# Shaping an antibody against an Ada metal-binding domain

A tyrosine in a loop, offering both an aromatic ring and a hydroxyl group, is the landmark of this site. The target is an Ada DNA repair metal-binding domain-containing protein from Alphaproteobacteria, and the binder is an antibody Fv. All structures and outcomes here are computed, and none has been checked by experiment.

Target: MCDDDTRWRAIETCDVKAAGTFVYGRDADRIYHSPICRTRPERDGVRFFDTPEAARQQGFRPCKDCYPDQAAWLAGASRWM

Starting design: VH: QVQLVQSGAELKKPGSSVKVSCKASGYTFTKYFMNWVKQAPGQGLEWIGRILPEDGDTHYNQDFKDKATLTVDKSTNTAYMELSSLRSEDTAVYYCARQQLIFLVDWGQGTLVTVSS VL: DIQMTQSPSTLSASVGDRVTITCKASENTYTLLSWYQQKPGKAPKLLIYGNSELYTGVPSRFSGSGSGTDFTLTISSLQPDDFATYYCGQSYDGSWTFGQGTKVEVK

Computed backbone of the complex, before any changes:
């Protein structure tokens, strides 16, 4: 289990290992992203979700730049089929 | 395992067009961008564009937006790239490559397109 | 678009040598740079993603490092299978751009 500060650091550094482990969004636009999306948010107002489904249940839509639902883990992670 | 199998080599005249195919297997075709990359003889890699088969969302390198047209056929899990108004500088090997996250993970074997007068 | 500049264009090396290839980006790509290996007549193969992460099946003699705009691919002890051309690539700005390639050839 990963706390919000650890998740935020992953966004700040574009940590590729975090891709597929969570998504984030902001209430201002209600779009959710992969942590490695080129969008660079401010920490204030960022919400974290364990899954794309959790974000969608809260009314968020997927980013059309990073396609967060289609992320897969490269290092030892399962391939999406 | 992921496999991308491209159509065979093409010999074309200037002014004609060519359509290169890339048949995918081993993954859910609709969920990942398919990219196309040009490699002219003795040269490096040049990105042409990408298409998401799910909805046809396409992004082109500006240098290719009037040259290349990317399409898919979801029923056959096949991506296509059509090159129009062929010129000698279009002679190259063209690769399809499946994107995972923002990386080009699986590549087709390449298709040589030769344009000669 | 972010421009990628590789150096050197060609290097001659012997089996057992430590080989270093550099790639400079015109803008910050964070850690989202990747390295590809290409042998003649073959498609490129992904070696390193996210700057320093080895792709599955890649030998541990390959490593990536760097930060900001300066990135390095290192082969710690060159093997016969490693004579090839290497490319860096990035897509952080929404477009793919590649370095011009570095050919590693037999001394």
């Amino acid at each position: 289990m990963c706390d919000d500060d650890t998740r935020w650091r992953a966004i700040e550094t574009c940590d590729v290992k975090a891709a597929g482990t969570f998504v984030y969004g902001r209430d201002a636009d209600r779009i959710y992203h992969s942590p490695i999306c080129r969008t660079r948010p401010e920490r204030d107002g960022v919400r974290f979700f364990d899954t794309p489904e959790a974000a969608r249940q809260q009314g968020f839509r997927p980013c059309k730049d990073c396609y967060p639902d289609q992320a897969a883990w490269l290092a030892g992670a399962s391939r999406w089929m | 395992q992921v496999q991308l199998v491209q159509s065979g080599a093409e010999l074309k005249k200037p002014g004609s067009s060519v359509k290169v195919s890339c048949k995918a297997s081993g993954y859910t075709f609709t969920k990942y961008f398919m990219n196309w990359v040009k490699q002219a003889p003795g040269q490096g890699l040049e990105w042409i564009g990408r298409i998401l088969p799910e909805d046809g969302d396409t992004h082109y390198n500006q240098d290719f937006k009037d040259k290349a047209t990317l399409t898919v056929d979801k029923s056959t899990n096949t991506a296509y790239m059509e090159l129009s108004s062929l010129r000698s500088e279009d002679t190259a090997v063209y690769y399809c490559a499946r994107q995972q996250l923002i990386f080009l993970v699986d590549w087709g074997q390449g298709t040589l397109v030769t344009v000669s007068s | 678009d972010i421009q990628m500049t590789q150096s050197p264009s060609t290097l001659s090396a012997s089996v057992g040598d430590r080989v270093t290839i550099t790639c400079k980006a015109s803008e910050n790509t964070y850690t989202l740079l990747s390295w590809y290996q290409q042998k003649p007549g073959k498609a490129p193969k992904l070696l390193i993603y996210g700057n320093s992460e080895l792709y599955t099946g890649v030998p541990s003699r390959f490593s990536g490092s760097g930060s900001g705009t300066d990135f390095t691919l290192t082969i710690s002890s060159l093997q016969p299978d490693d004579f090839a051309t290497y490319y860096c690539g990035q897509s952080y700005d929404g477009s793919w751009t590649f370095g011009q390639g570095t050919k590693v050839e037999v001394k």

Numbering is sequential along each chain. Antibody residues are marked heavy or light, and unmarked residues are the target's. At the start, heavy F33, L52 and D57 surround that tyrosine, Y67, while CDR-H3 lies against V16, I36 and L74. Each mutant is built from and compared with the current lead, initially the starting design.

## 1. Two aromatics in, one out

Q: What do heavy Y32I, light T31W and light G94Y do together?

A: The prediction is essentially unchanged, so the lead stays. Light Y94 reaches R38 and D65 and hydrogen-bonds to the R38 backbone. Light W31 rests on T13 but forfeits threonine's bond to the C14 backbone, and heavy I32 finds no steady partner. These effects may cancel.

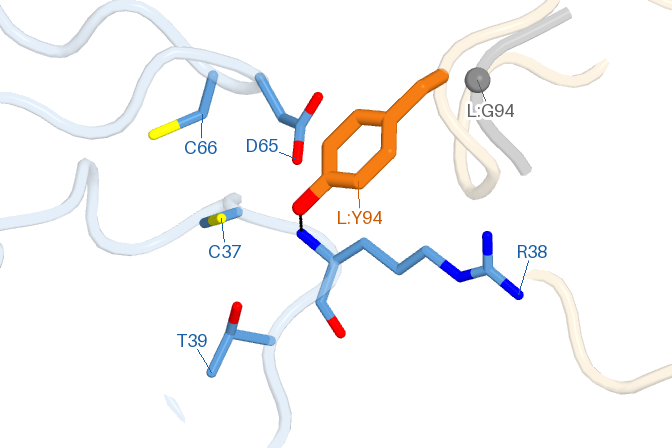
Light G94Y near R38 and D65, with the old side chain gray, the new one orange and target residues blue. Throughout, dashed lines are the polar contacts of just the one model drawn; the discussion ignores those that don't recur across predictions.

## 2. Charges in CDR-L3

Q: How does a mutant with heavy T28V, light D93N and light G94K fare?

A: It is a predicted tie and is set aside. The pose shifts, light N93 loses the hydrogen bond to R38, and light K94 only grazes K64 and D65. Heavy position 28 has no steady contact either way.

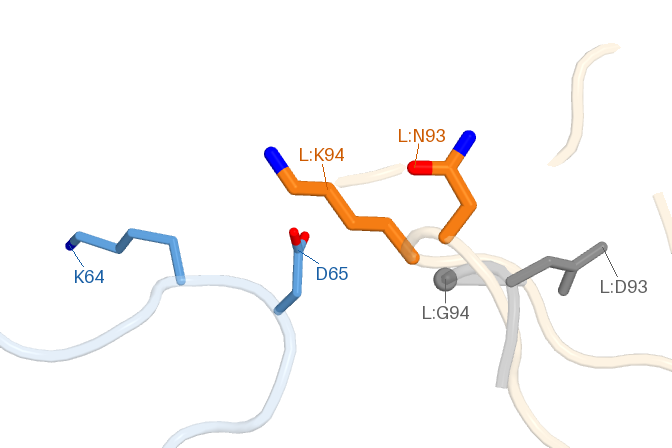
Light G94K and D93N with K64 and D65, the old binder laid onto the new pose.

## 3. Rings on the light chain

Q: What follows from light T31Y, L32F and G50Y?

A: A large predicted loss, so none is kept. Previously, light T31 bonded to the C14 backbone, light L32 sat against C14 and I36, and light G50 skimmed V16. Three added rings may crowd this patch, but the mutant has no reliable pose to confirm that.

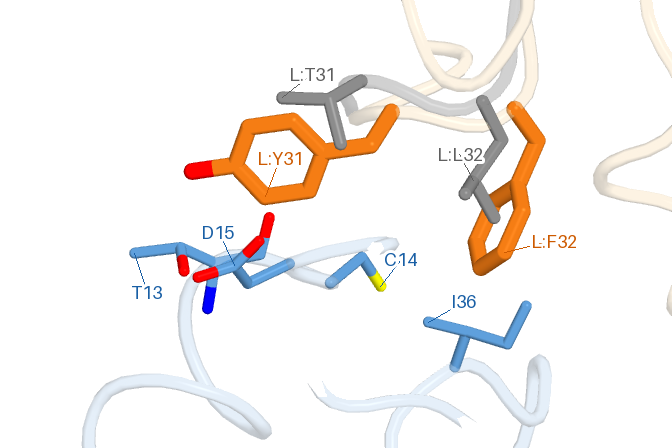
Light L32F and T31Y near C14 and I36, laid onto the earlier design's pose.

## 4. A pair of histidines

Q: What is the effect of light Y55H with light G94H?

A: A predicted gain, and this mutant becomes the current lead. Where glycine hardly reached R38, light H94 lies against D65 and C66 and hydrogen-bonds to the D65 backbone. Light H55 gives up a faint contact with L74, and the heavy D55 salt bridge to K64 disappears. The compact, polar ring at light 94 is the likelier contributor, though it is not tested alone.

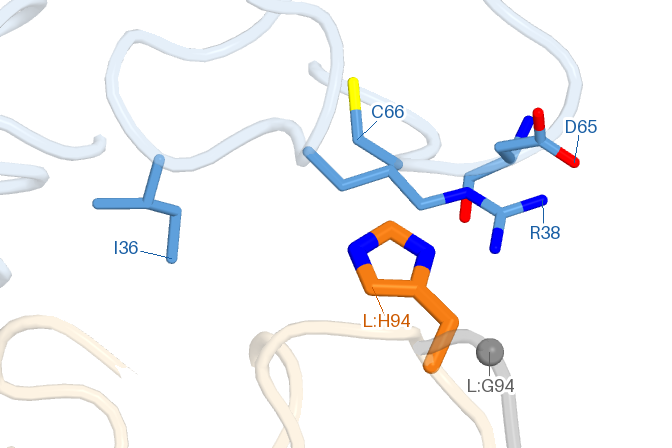
Light G94H beside R38, D65 and C66.

## 5. Charges in CDR-H3

Q: Where do heavy R98M and Q100D take the design?

A: To about the same predicted level, leaving the lead in place. Heavy M98 meets W73, where arginine had no steady contact. Heavy D100 adds hydrogen bonds to the W73 and L74 backbone. However, heavy L101 slips off A71 and L74, which may offset the new contacts.

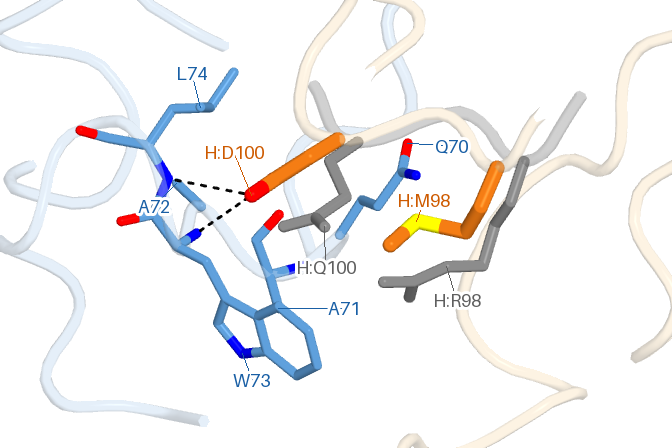
Heavy Q100D and R98M beside A72, W73 and L74.

## 6. Smaller side chains in CDR-H3

Q: What happens with heavy Q100N and V105S?

A: The predicted result is neutral, and neither is carried forward. Asparagine only brushes L74, which glutamine leaned on, and serine loses valine's faint touch there. Those contacts apparently contribute little in this lead.

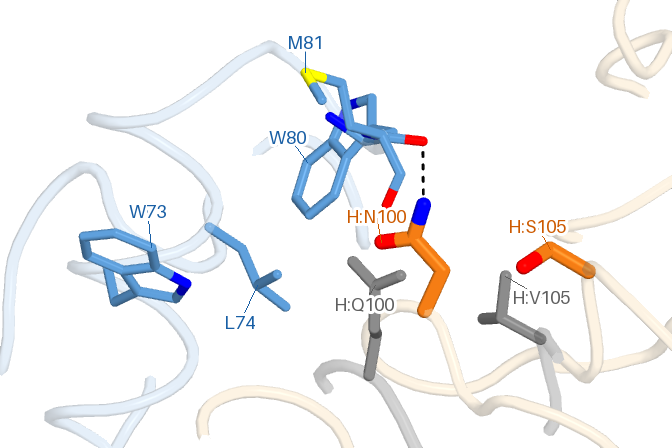
Heavy Q100N and V105S near W73 and L74.

## 7. Changes in three loops

Q: What if heavy R98M and Q100D are joined by heavy Y32L and light Y30R?

A: The combination brings a predicted gain and takes over as the current lead. Heavy L32 sits on Q70 where tyrosine sat on W73, and heavy M98, V2 and Y27 gather around W73. Heavy D100 bonds to the backbone of A72, W73 and L74, as suits a carboxylate facing amide groups. Light R30 keeps tyrosine's contact with C14 and adds bonds to the I11 and E12 backbone, despite the like charge of nearby R40. Since the CDR-H3 pair was neutral in mutant 5, the gain seems to need one or both additions.

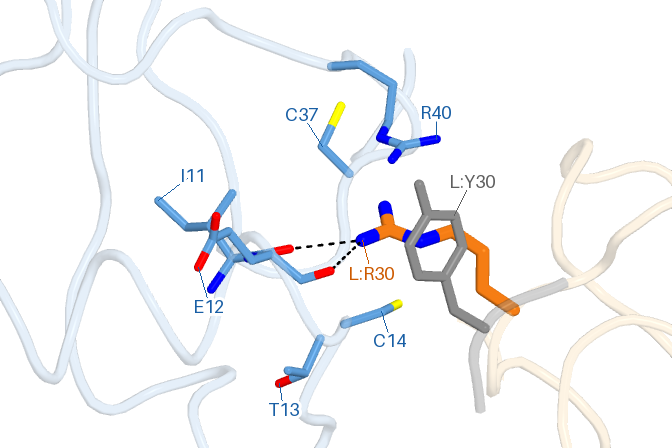
Light Y30R among I11, E12, C14 and R40.

## 8. Three starting residues

Q: What comes of restoring heavy L32Y, light R30Y and light H94G?

A: A predicted loss results, and the lead holds. Light Y30 still touches C14 and R40 but lacks arginine's backbone bonds, light G94 releases D65, and heavy Y32 leaves Q70. Heavy D100 also loses its bond to A72. The cost cannot be assigned to any one reversal.

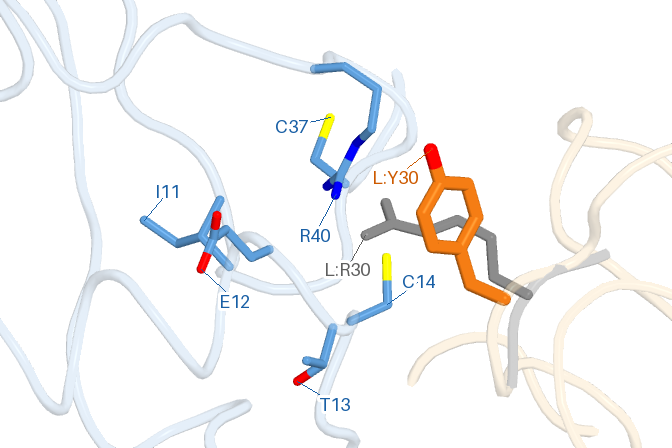
Light R30Y near I11, E12, C14 and R40.

## 9. Aromatics and an amide

Q: How do heavy K31N and F103W perform alongside light Y49F and D93F?

A: They produce a large predicted loss and are dropped. Framework residue light F49 still covers V16 and L74 but has no hydroxyl to bond with the L74 backbone. Heavy W103 keeps both of those partners and adds I36, heavy N31 trades M81 for a bond to Q70, and light 93 stays marginal to R38. These modest differences do not explain so steep a fall.

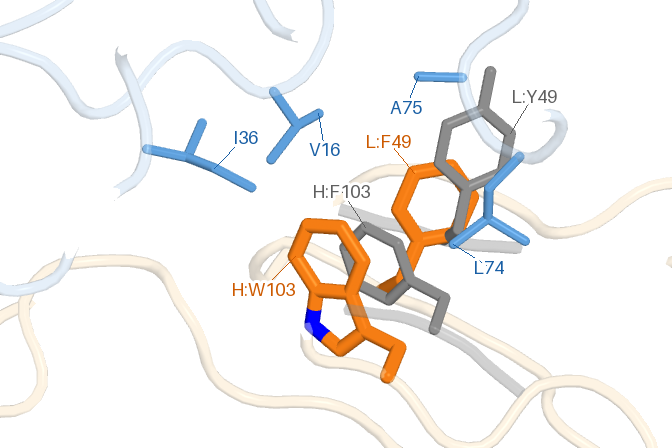
Light Y49F and heavy F103W with V16, I36 and L74.

## 10. Two leucines

Q: What does the model make of heavy L101A with light L32E?

A: The predicted loss is large, so both leucines stay. In the lead, heavy L101 nestles among A19, A71 and L74, and light L32 against C14 and I36. The mutant cannot be placed with confidence. Alanine plausibly leaves a hollow, while glutamate brings charge to a nonpolar patch.

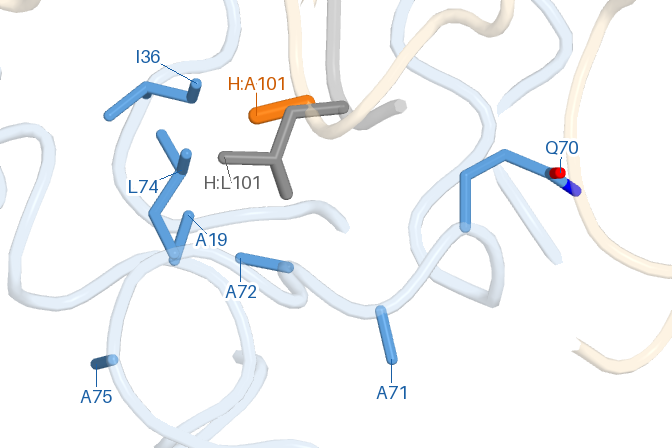
Heavy L101A with A19, A71 and L74.

## 11. CDR-H3 and its neighbors

Q: What is the outcome of heavy L32Y, M98R and D100N plus light H94G?

A: This mutant shows a large predicted loss and is discarded. Heavy N100 touches L74 without aspartate's backbone bonds. Heavy R98, V2 and Y27 all lack contact with W73, heavy Y32 meets A72 instead of Q70, and light G94 lets go of D65. Weakening the hold on A72 through L74 probably contributes.

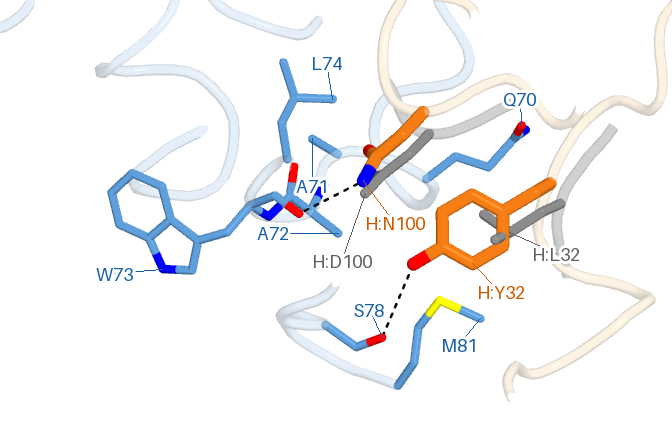
Heavy D100N and L32Y along Q70, A72, W73 and L74.

## 12. Moving arginines

Q: How does the design respond to heavy K31R, heavy M98R and light R30G?

A: With a large predicted loss, which leaves the lead as it is. Heavy R31 exchanges M81 for bonds to D69 and Q70, but light G30 loses the hold on I11, E12 and C14. The cluster around W73 again disperses with arginine at heavy 98, suggesting that uncharged methionine suits the indole ring better.

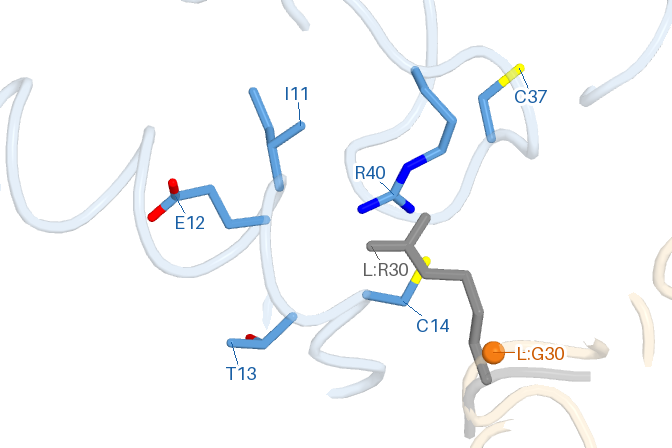
Light R30G near I11, E12 and C14.

## 13. Two rings and an arginine

Q: What do heavy F33I, light R30K and light Y49E yield?

A: A large loss is predicted, and none is adopted. No dependable pose emerges, so only the old contacts offer clues. Heavy F33 lay on Y67 and Q70, and light Y49 on V16 and L74, where a carboxylate seems ill suited. Lysine keeps the charge of light R30 but has fewer hydrogen-bond donors.

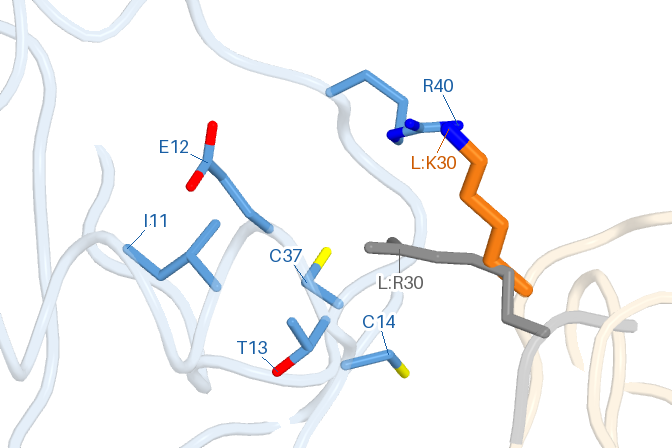
Light R30K near I11, E12 and C14, laid onto the earlier design's pose.

## 14. A more positive surface

Q: What results from heavy D57Y, Q99R and D100A together with light Y92R?

A: The set gives a large predicted loss and is rejected. The pose is too uncertain to read. The changes remove the heavy D57 side chain that bonded to Y67 and the heavy D100 carboxylate, and replace heavy Q99, which grazed Q70. Light Y92 lay against R38, which might repel an arginine.

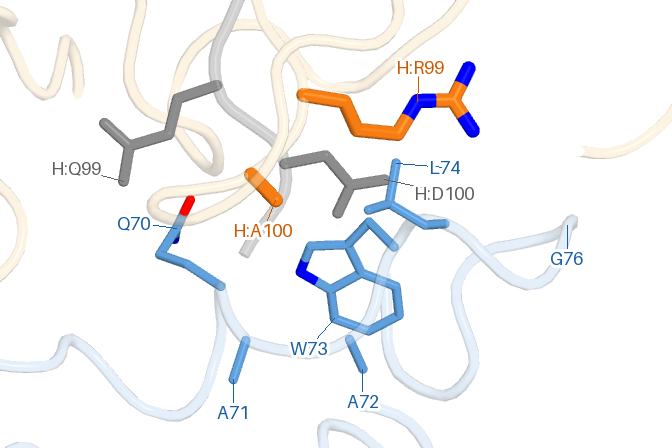
Heavy D100A and Q99R near Q70, A72, W73 and L74.

## 15. CDR-H2 and CDR-L3

Q: What do heavy E54G, light Y92E and light W96L deliver?

A: A predicted gain, making this the current lead. Light E92 keeps tyrosine's contact with R38 and adds a salt bridge. Heavy 54 and light 96 have no steady contact before or after, but could act indirectly. Heavy D57 gains a salt bridge to K64 and heavy Q99 engages Q70, while heavy I102 leaves I36 and light H94 loses its bond to D65. Charge pairing is a plausible, unisolated cause.

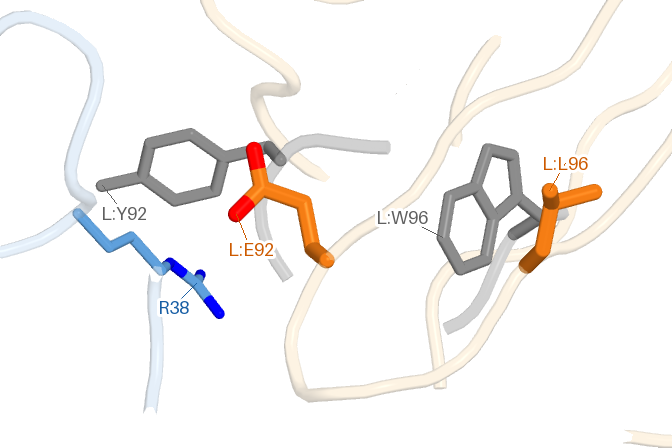
Light Y92E and W96L with R38.

## What this target wants

Mutant 15 is the overall best, a large predicted gain over the start, with a confidently modelled interface. It carries heavy Y32L, E54G, R98M and Q100D, and light Y30R, Y55H, Y92E, G94H and W96L.

Final design: VH: QVQLVQSGAELKKPGSSVKVSCKASGYTFTKLFMNWVKQAPGQGLEWIGRILPGDGDTHYNQDFKDKATLTVDKSTNTAYMELSSLRSEDTAVYYCAMQDLIFLVDWGQGTLVTVSS VL: DIQMTQSPSTLSASVGDRVTITCKASENTRTLLSWYQQKPGKAPKLLIYGNSELHTGVPSRFSGSGSGTDFTLTISSLQPDDFATYYCGQSEDHSLTFGQGTKVEVK

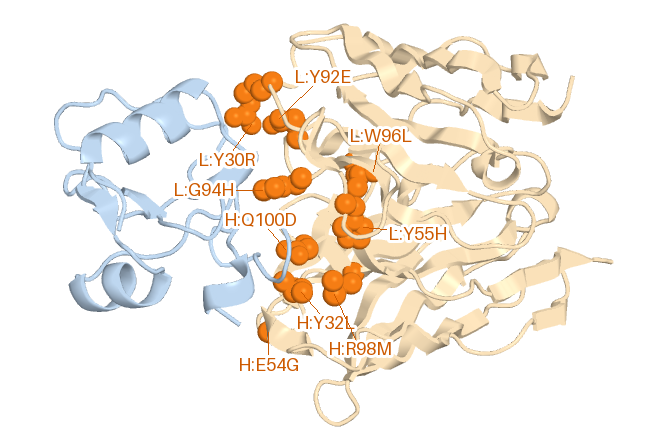
The final complex, with the target pale blue, the binder pale orange and side chains that differ from the start as orange spheres.

The predictions favor a nonpolar center: heavy L101 against A19, A71 and L74, heavy F103 and light Y49 over V16 and L74, and light L32 on C14 and I36. Along Q70 to L74, they favor leucine at heavy 32, methionine at heavy 98 beside W73, and aspartate at heavy 100 to bond with the backbone. Heavy F33 supplies a ring against Y67.

Around this center, the favored design matches target bases with acids: light E92 and D93 for R38, heavy D55 and D57 for K64, and light E53 for K17. Light R30 near C14 and light H94 near D65 add hydrogen bonds to the target's backbone.

Because every change is tested in company, the cautions are inferences. The predictions disfavor shrinking or charging the nonpolar center, crowding the C14 patch with rings, stripping the acids, and breaking up the cluster around W73.